# A nanobody against a Sulfuracidifex UPF0033 protein

The starting design was a nanobody modelled against a largely helical face of a UPF0033 domain-containing protein from Sulfuracidifex. Numbering runs sequentially along each chain rather than following an antibody scheme.

Target sequence: MEEMDLTSLECPGPFMKVATKLMTEKNLELRVMFKDARCRSMILDAAKLIKCEILEDKNENGIFVIAIKKNGSVEDGSQKDIKLGGC

Starting nanobody: QVQLQESGGGLVQPGGSLRLSCAASGFTSEVYLNRWYRQAPGEEREFVAFIFIKYGAPNYADSVKGRFTISRDNGKNTLYLQMNSLKPEDTAVYFCVAASPSRPASWGQGTQVTVSS

This is the structural model for those sequences.
């Protein structure tokens, strides 16, 4: 699982970095940390729209932690040539 | 269900420019995320750019940053991709993609962009 500490960024910075990574990577397990509740809403919106799985969604001592799994075979129909084993 | 139609592709020399358009029709009020992807022959589809309607912030893949600009018209029915300083590596079929919270992503049919001398 890849981890990103984005607690030094102000919103929308954490959202922009997470969204870009979710759209660029075909398969990804990503844990992100950030401080702003507005960015939690933005990140969850992006994950839902791309059909990512939310593995964790918690707040620990004022730090939001979200873990996201992207499986390219679910969101991107075109994955049949690669993610579905040529099916 | 959103229906998407791309246009504006064609043959252009390296260093040239093209502007792709994507017209959305149908139930566009649910569309919250607009994206461009591209696919070269024999390769996987590759992310190019996105814009979130709700947040208004565009972003780009590193390979096109500074050269491509994603935008939308005031009517929210048309998505654009302005492509400047085109390279042979940009040769691909370009797809417009729209997504909503309650529906699967909708893909256009694609428009061919060829950058060749």
């Amino acid at each position: 699982m890849e981890e990103m500490d984005l607690t030094s960024l102000e919103c929308p910075g954490p959202f922009m970095k997470v969204a870009t990574k979710l759209m660029t990577e075909k398969n990804l397990e990503l844990r992100v940390m950030f401080k702003d509740a507005r960015c939690r809403s933005m990140i969850l919106d992006a994950a839902k729209l791309i059909k990512c799985e939310i593995l964790e969604d918690k707040n620990e001592n004022g730090i939001f932690v979200i873990a996201i799994k992207k499986n390219g075979s679910v969101e991107d129909g075109s994955q049949k040539d690669i993610k579905l084993g040529g099916c | 269900q959103v229906q998407l139609q791309e246009s504006g592709g064609g043959l252009v020399q390296p260093g040239g420019s093209l502007r792709l358009s994507c017209a959305a029709s149908g139930f566009t009020s649910e569309v919250y995320l607009n994206r461009w992807y591209r696919q070269a022959p024999g390769e996987e589809r590759e992310f190019v750019a996105f814009i979130f309607i709700k947040y208004g912030a565009p972003n780009y893949a590193d390979s096109v940053k500074g050269r491509f600009t994603i935008s939308r018209d005031n009517g929210k029915n048309t998505l654009y991709l302005q492509m400047n300083s085109l390279k042979p590596e940009d040769t691909a079929v370009y797809f417009c993609v729209a997504a909503s919270p309650s529906r699967p992503a909708s893909w256009g049919q694609g428009t061919q962009v060829t950058v060749s001398s």

The structures and binding effects described here may be plausible, but all were computed and none measured.

The binder's CDR2 lay across the target's F15, M16, A19, T20, M23, M42 and A46, with polar links to T20 and D45. CDR1 and CDR3 converged on target L49, while framework residues met M23, T24 and K26. Each step altered the best design so far, called the template.

## Step 1: K54D

K54D produced a predicted loss. Binder K54, in CDR2, had formed a salt bridge with target D45, and the variant could not be placed with confidence. Swapping an attraction for two neighbouring negative charges probably hurt in this template, which was retained.

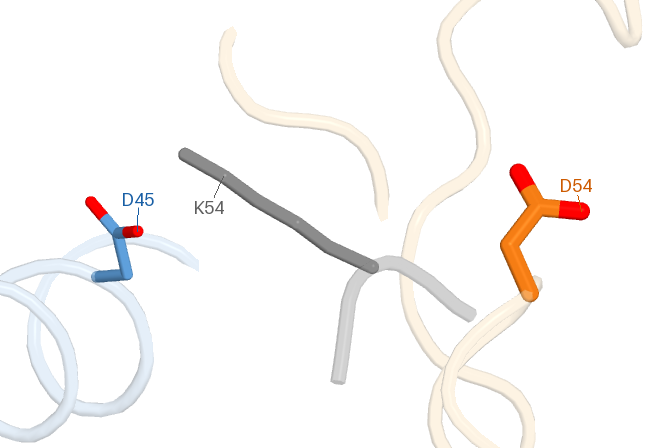
K54D near target D45, with the variant laid onto the earlier pose, the old side chain gray, the new one orange and the target blue. Each close-up shows one of several predicted models, with close polar atoms joined by dashes; the text counts only contacts that most of the models share.

## Step 2: Y32K

Y32K brought a predicted gain and became the template. In CDR1, lysine rested against target L49 as tyrosine had, presumably through its hydrocarbon stem. Binder F52 added contacts with target A19 and M23, and binder R103 made a backbone hydrogen bond to target K51. The benefit may have come from the surrounding loops settling better.

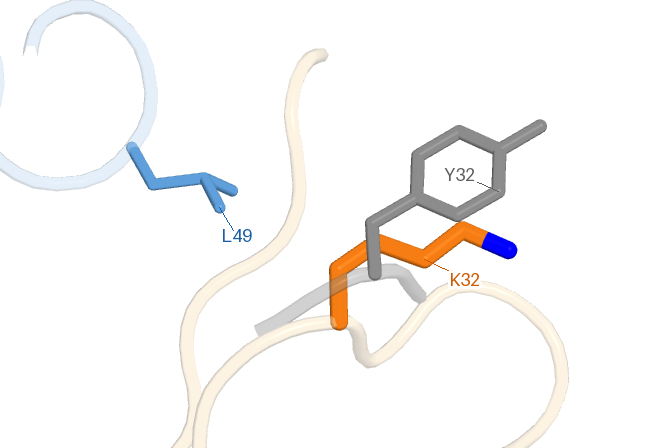
Y32K beside target L49.

## Step 3: S100A

S100A left predicted binding about level and was not kept. The CDR3 serine had only grazed target L49 and K51, whereas alanine made a backbone hydrogen bond to K51. Binder A105 also reached target E75, but binder P101 left target K48, perhaps cancelling any benefit.

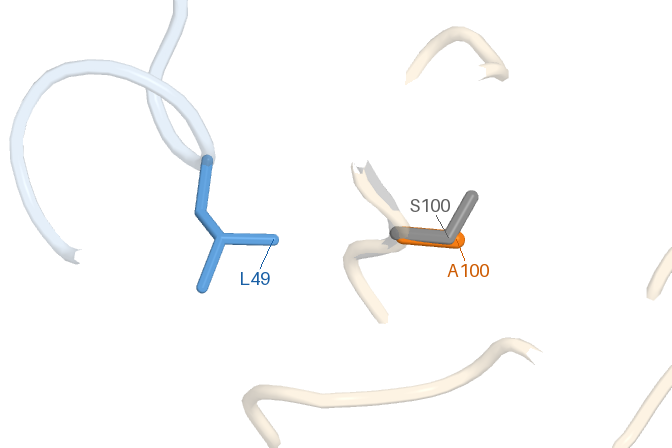
S100A near target L49, with the old binder laid onto the new pose.

## Step 4: S106V

With S106V, the prediction hardly moved. Neither side chain at this CDR3 position held a lasting contact with the target, so valine's extra nonpolar surface apparently went unused. Serine stayed.

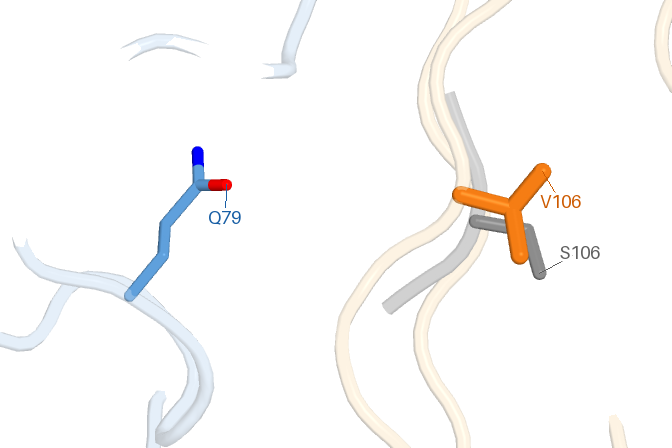
S106V and target Q79.

## Step 5: P101F

P101F gave a predicted gain and was carried forward. The CDR3 proline had lain against target K48 and L49. Phenylalanine kept those contacts, extended to target D45 and made a backbone hydrogen bond to K51. Its broad ring likely covered more of the helix, and removing proline may also have freed the loop's backbone.

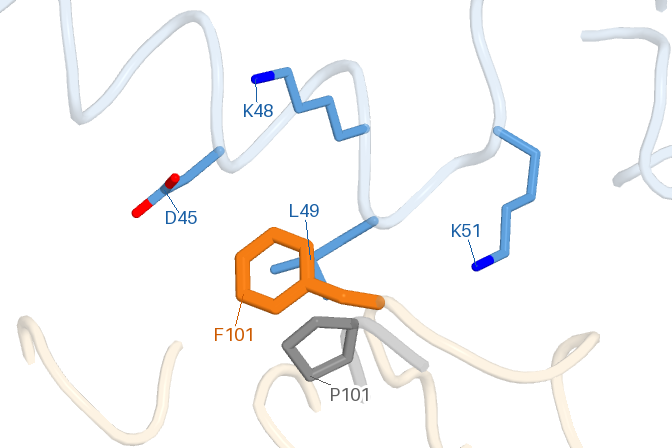
P101F with target D45, K48, L49 and K51.

## Step 6: S102G

S102G was neutral in the prediction and was set aside. Glycine, like serine, only brushed target K51 from CDR3. Binder R35 and W107 gained polar links to target D76, while binder F101 lost its hydrogen bond to K51, an apparently even trade.

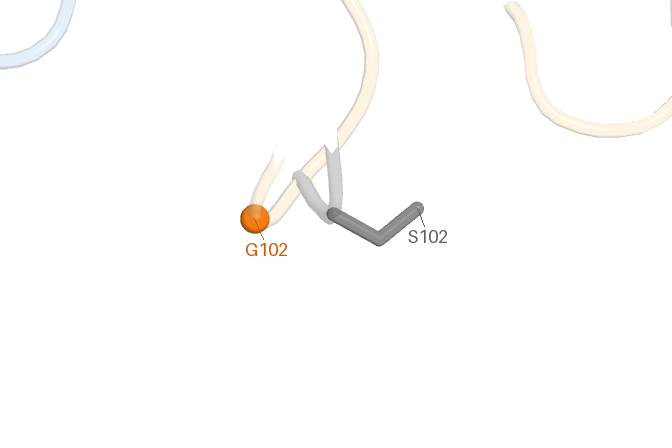
S102G, with no target residue close enough to be drawn.

## Step 7: A57L

Predicted binding was essentially unchanged by A57L. In CDR2, leucine reached beyond alanine's partner, target M16, to P12 and F15. However, binder F50 lost target M16 and binder F52 lost target A19, suggesting that packing was redistributed rather than improved. The template stood.

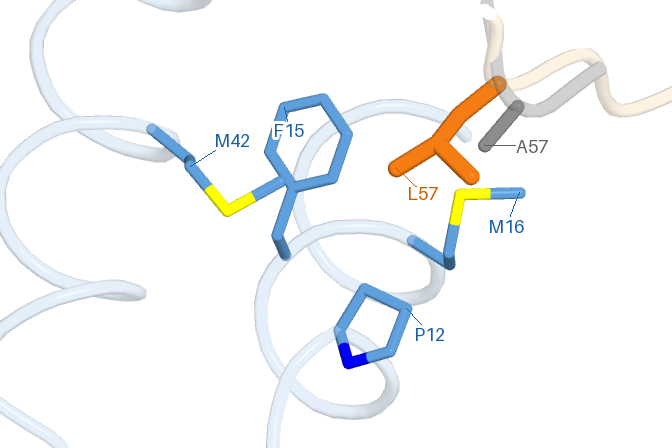
A57L among target P12, F15, M16 and M42.

## Step 8: F52T + N59W + S102W + R103L

F52T + N59W + S102W + R103L caused a large predicted loss, with no reliable pose, and was discarded. In CDR2, threonine replaced a ring that had spanned target F15, A19, M23, A46 and L49, and tryptophan replaced the asparagine bonded to target T20. The CDR3 changes altered residues beside target K51. Losing the central ring was a plausible cause, but no change was isolated.

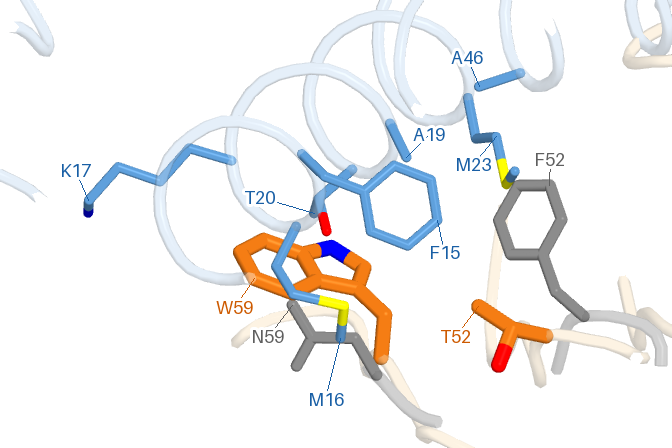
N59W and F52T laid onto the earlier pose, near target F15, M16, K17, A19, T20, M23 and A46.

## Step 9: R35Y + N59H + R103Q + P104F

A large predicted loss followed R35Y + N59H + R103Q + P104F, and the template was kept. No dependable pose emerged. In CDR1, binder R35 had touched target M23 and formed a salt bridge with E75, which tyrosine could not reproduce. Binder N59 had bonded to target T20, and binder R103 and P104 had bordered target K51. Any of these changes could have contributed.

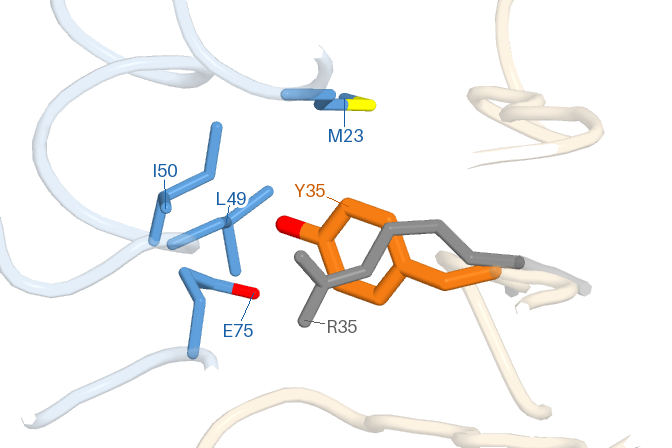
R35Y laid onto the earlier pose, near target M23, L49, I50 and E75.

## Step 10: N59F

N59F led to a predicted loss and was dropped. The ring touched target F15 and M16 but gave up asparagine's hydrogen bond to T20. Binder F50 also lost target M16 and T20, and binder R35 lost its salt bridge to target E75. A small polar side chain seemed to suit this spot, consistent with the losses in the combinations that placed tryptophan or histidine here.

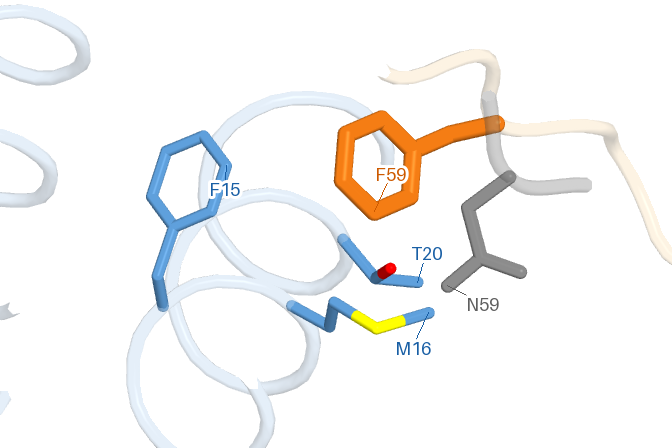
N59F beside target F15, M16 and T20.

## Step 11: S100I

S100I resulted in a large predicted loss, so serine remained. In this template binder S100 made a backbone hydrogen bond to target K51; with isoleucine, the complex could not be modelled confidently. Branching next to the backbone may have strained or crowded the loop.

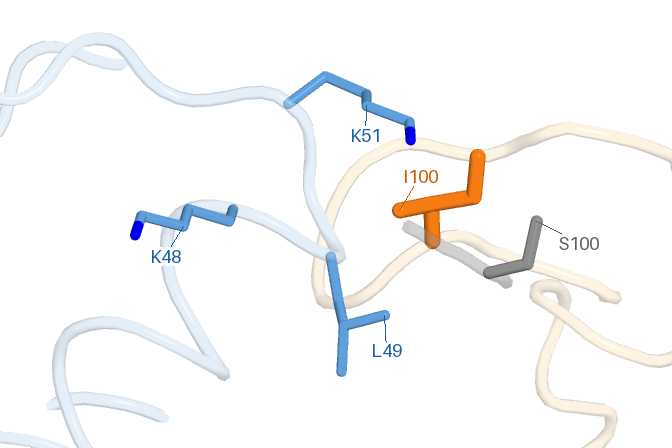
S100I laid onto the earlier pose, near target K48, L49 and K51.

## Step 12: S100M

S100M made no appreciable predicted difference and was not adopted. The backbone hydrogen bond to target K51 survived. Since both alanine and the long, unbranched methionine were tolerated, isoleucine's problem was more likely shape than size or hydrophobicity.

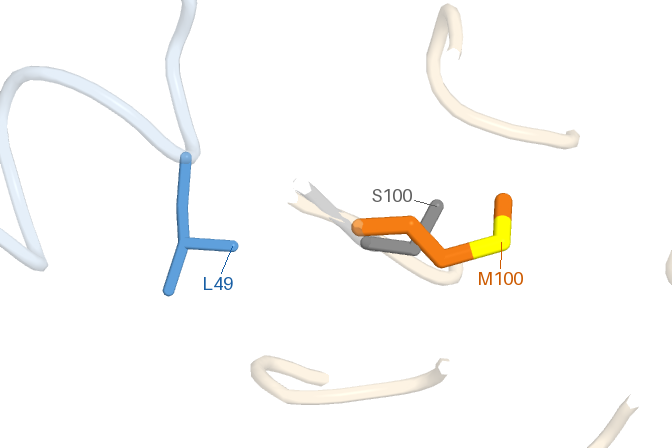
S100M beside target L49.

## Step 13: S106R

The prediction stayed flat with S106R. The binder's serine had skimmed target Q79, and arginine found no stable partner. Like valine, it apparently had little to engage at this edge, and the template was unchanged.

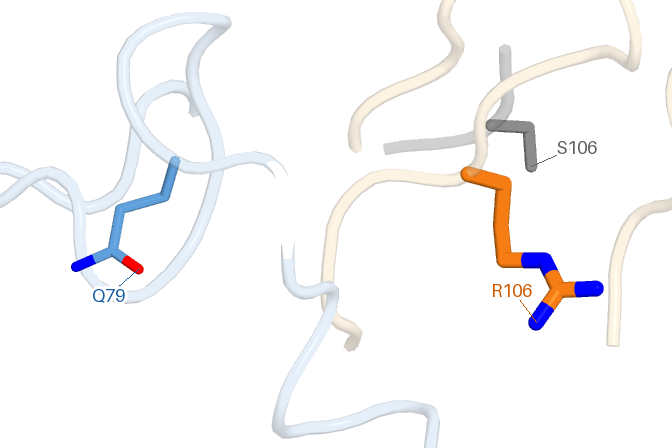
S106R and target Q79.

## Step 14: A99S

A99S yielded a predicted gain and joined the template. Both residues made only slight contact with target L49 from CDR3, so the contacts did not explain the result.

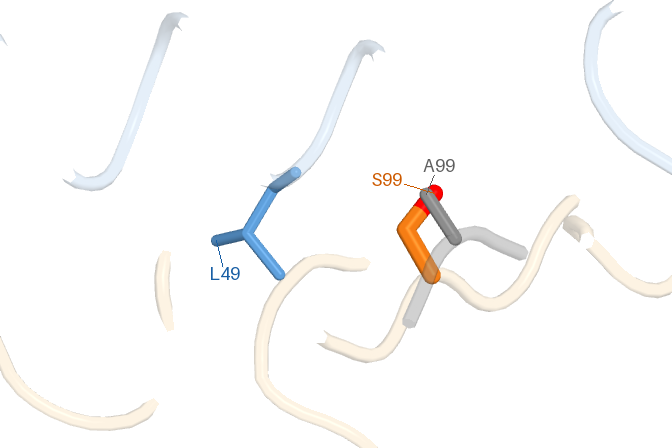
A99S beside target L49.

## Step 15: K54D + A57L + P58S + S100A

K54D + A57L + P58S + S100A delivered a predicted gain, and the whole set was carried forward. Binder K54 no longer contacted the target steadily, nor did aspartate, which may explain why a previously harmful change was now tolerated. Binder L57 again covered target P12, F15 and M16, while binder F50 lost M16. Binder S58 grazed M16 as proline had, and binder A100 preserved the backbone bond to target K51.

A57L and S100A had each been neutral in earlier templates, and P58S was never tried alone, so the gain could be credited only to the combination.

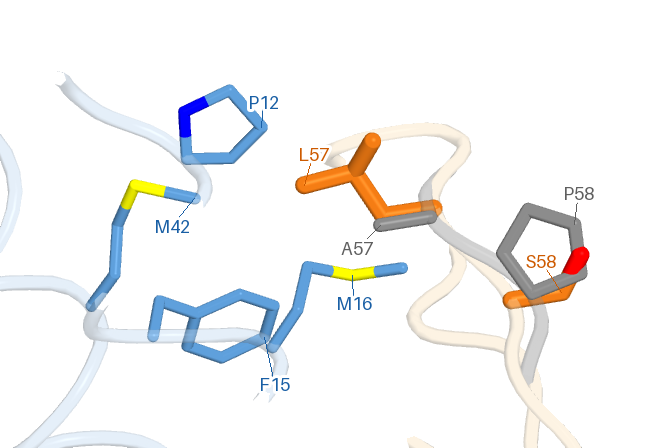
A57L and P58S near target P12, F15, M16 and M42.

## Step 16: I53L

I53L had little predicted effect and was not retained. Neither isomer engaged the target consistently from CDR2. Nearby packing shifted, with binder F50 gaining target F15 and binder F52 exchanging target M23 for D45.

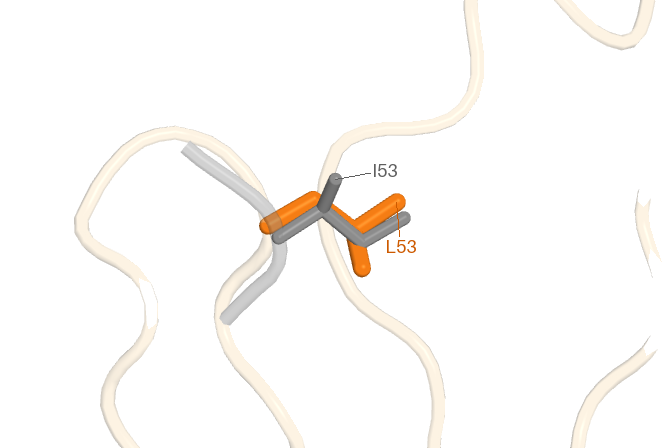
I53L, with no target residue near enough to be drawn.

## Step 17: L33I + F50L + L57M + F101L

L33I + F50L + L57M + F101L incurred a large predicted loss and was rejected. The pose shifted, although binder I33 still touched target M23 and L49. Binder L50 lost target A19 and T20, binder M57 lost target F15, and binder L101 kept only a glancing contact with target L49. Binder K32 and F52 also shed contacts. Shrinking both aromatic rings probably weakened the fit, though their effects could not be separated from the other changes.

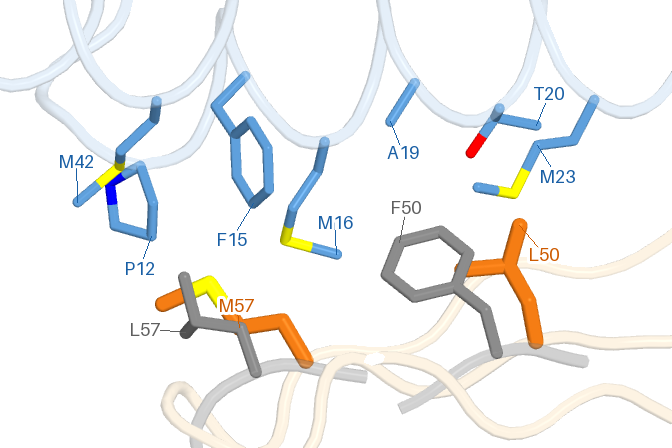
L57M and F50L near target P12, F15, M16, A19, T20, M23 and M42.

## The final design

The best design came from step 15 and carried Y32K + K54D + A57L + P58S + A99S + S100A + P101F. It showed a large predicted gain over the start, with a confidently modelled interface.

Final nanobody: QVQLQESGGGLVQPGGSLRLSCAASGFTSEVKLNRWYRQAPGEEREFVAFIFIDYGLSNYADSVKGRFTISRDNGKNTLYLQMNSLKPEDTAVYFCVASAFSRPASWGQGTQVTVSS

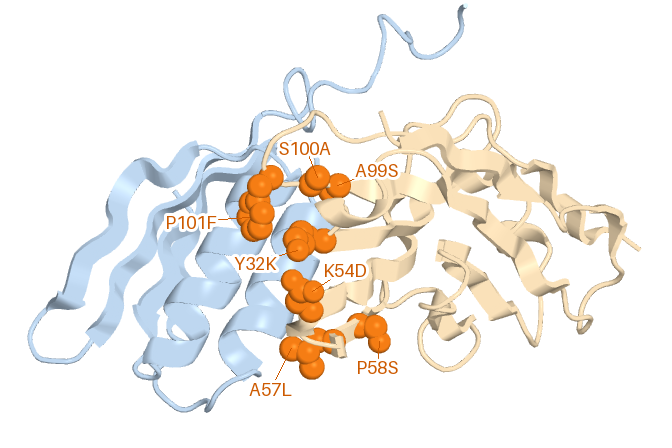
The final complex, with the target pale blue, the binder pale orange and side chains that differ from the start as orange spheres.

## What the predictions favor

The predictions favored broad nonpolar coverage of the target's helices. Binder F50 and F52 covered the patch around target F15, A19, M23 and A46, supported by binder L33, F47 and L57. Binder F101 lay across target D45, K48 and L49. Lysine was preferred to tyrosine at binder position 32, and serine to alanine at 99, both beside target L49.

Polar contacts framed this surface: binder N59 with target T20, binder Y55 with target D45, binder Y37 with the backbone of target M23, and the CDR3 backbone with target K51. Binder positions 53, 102 and 106 offered nothing with the substitutions tried.

The predictions argued against a bulky ring at binder position 59, isoleucine at 100, and an acid at 54 while that position paired with target D45. Less directly, they favored keeping aromatic side chains at binder positions 50, 52 and 101, since every combination that removed one brought a large predicted loss.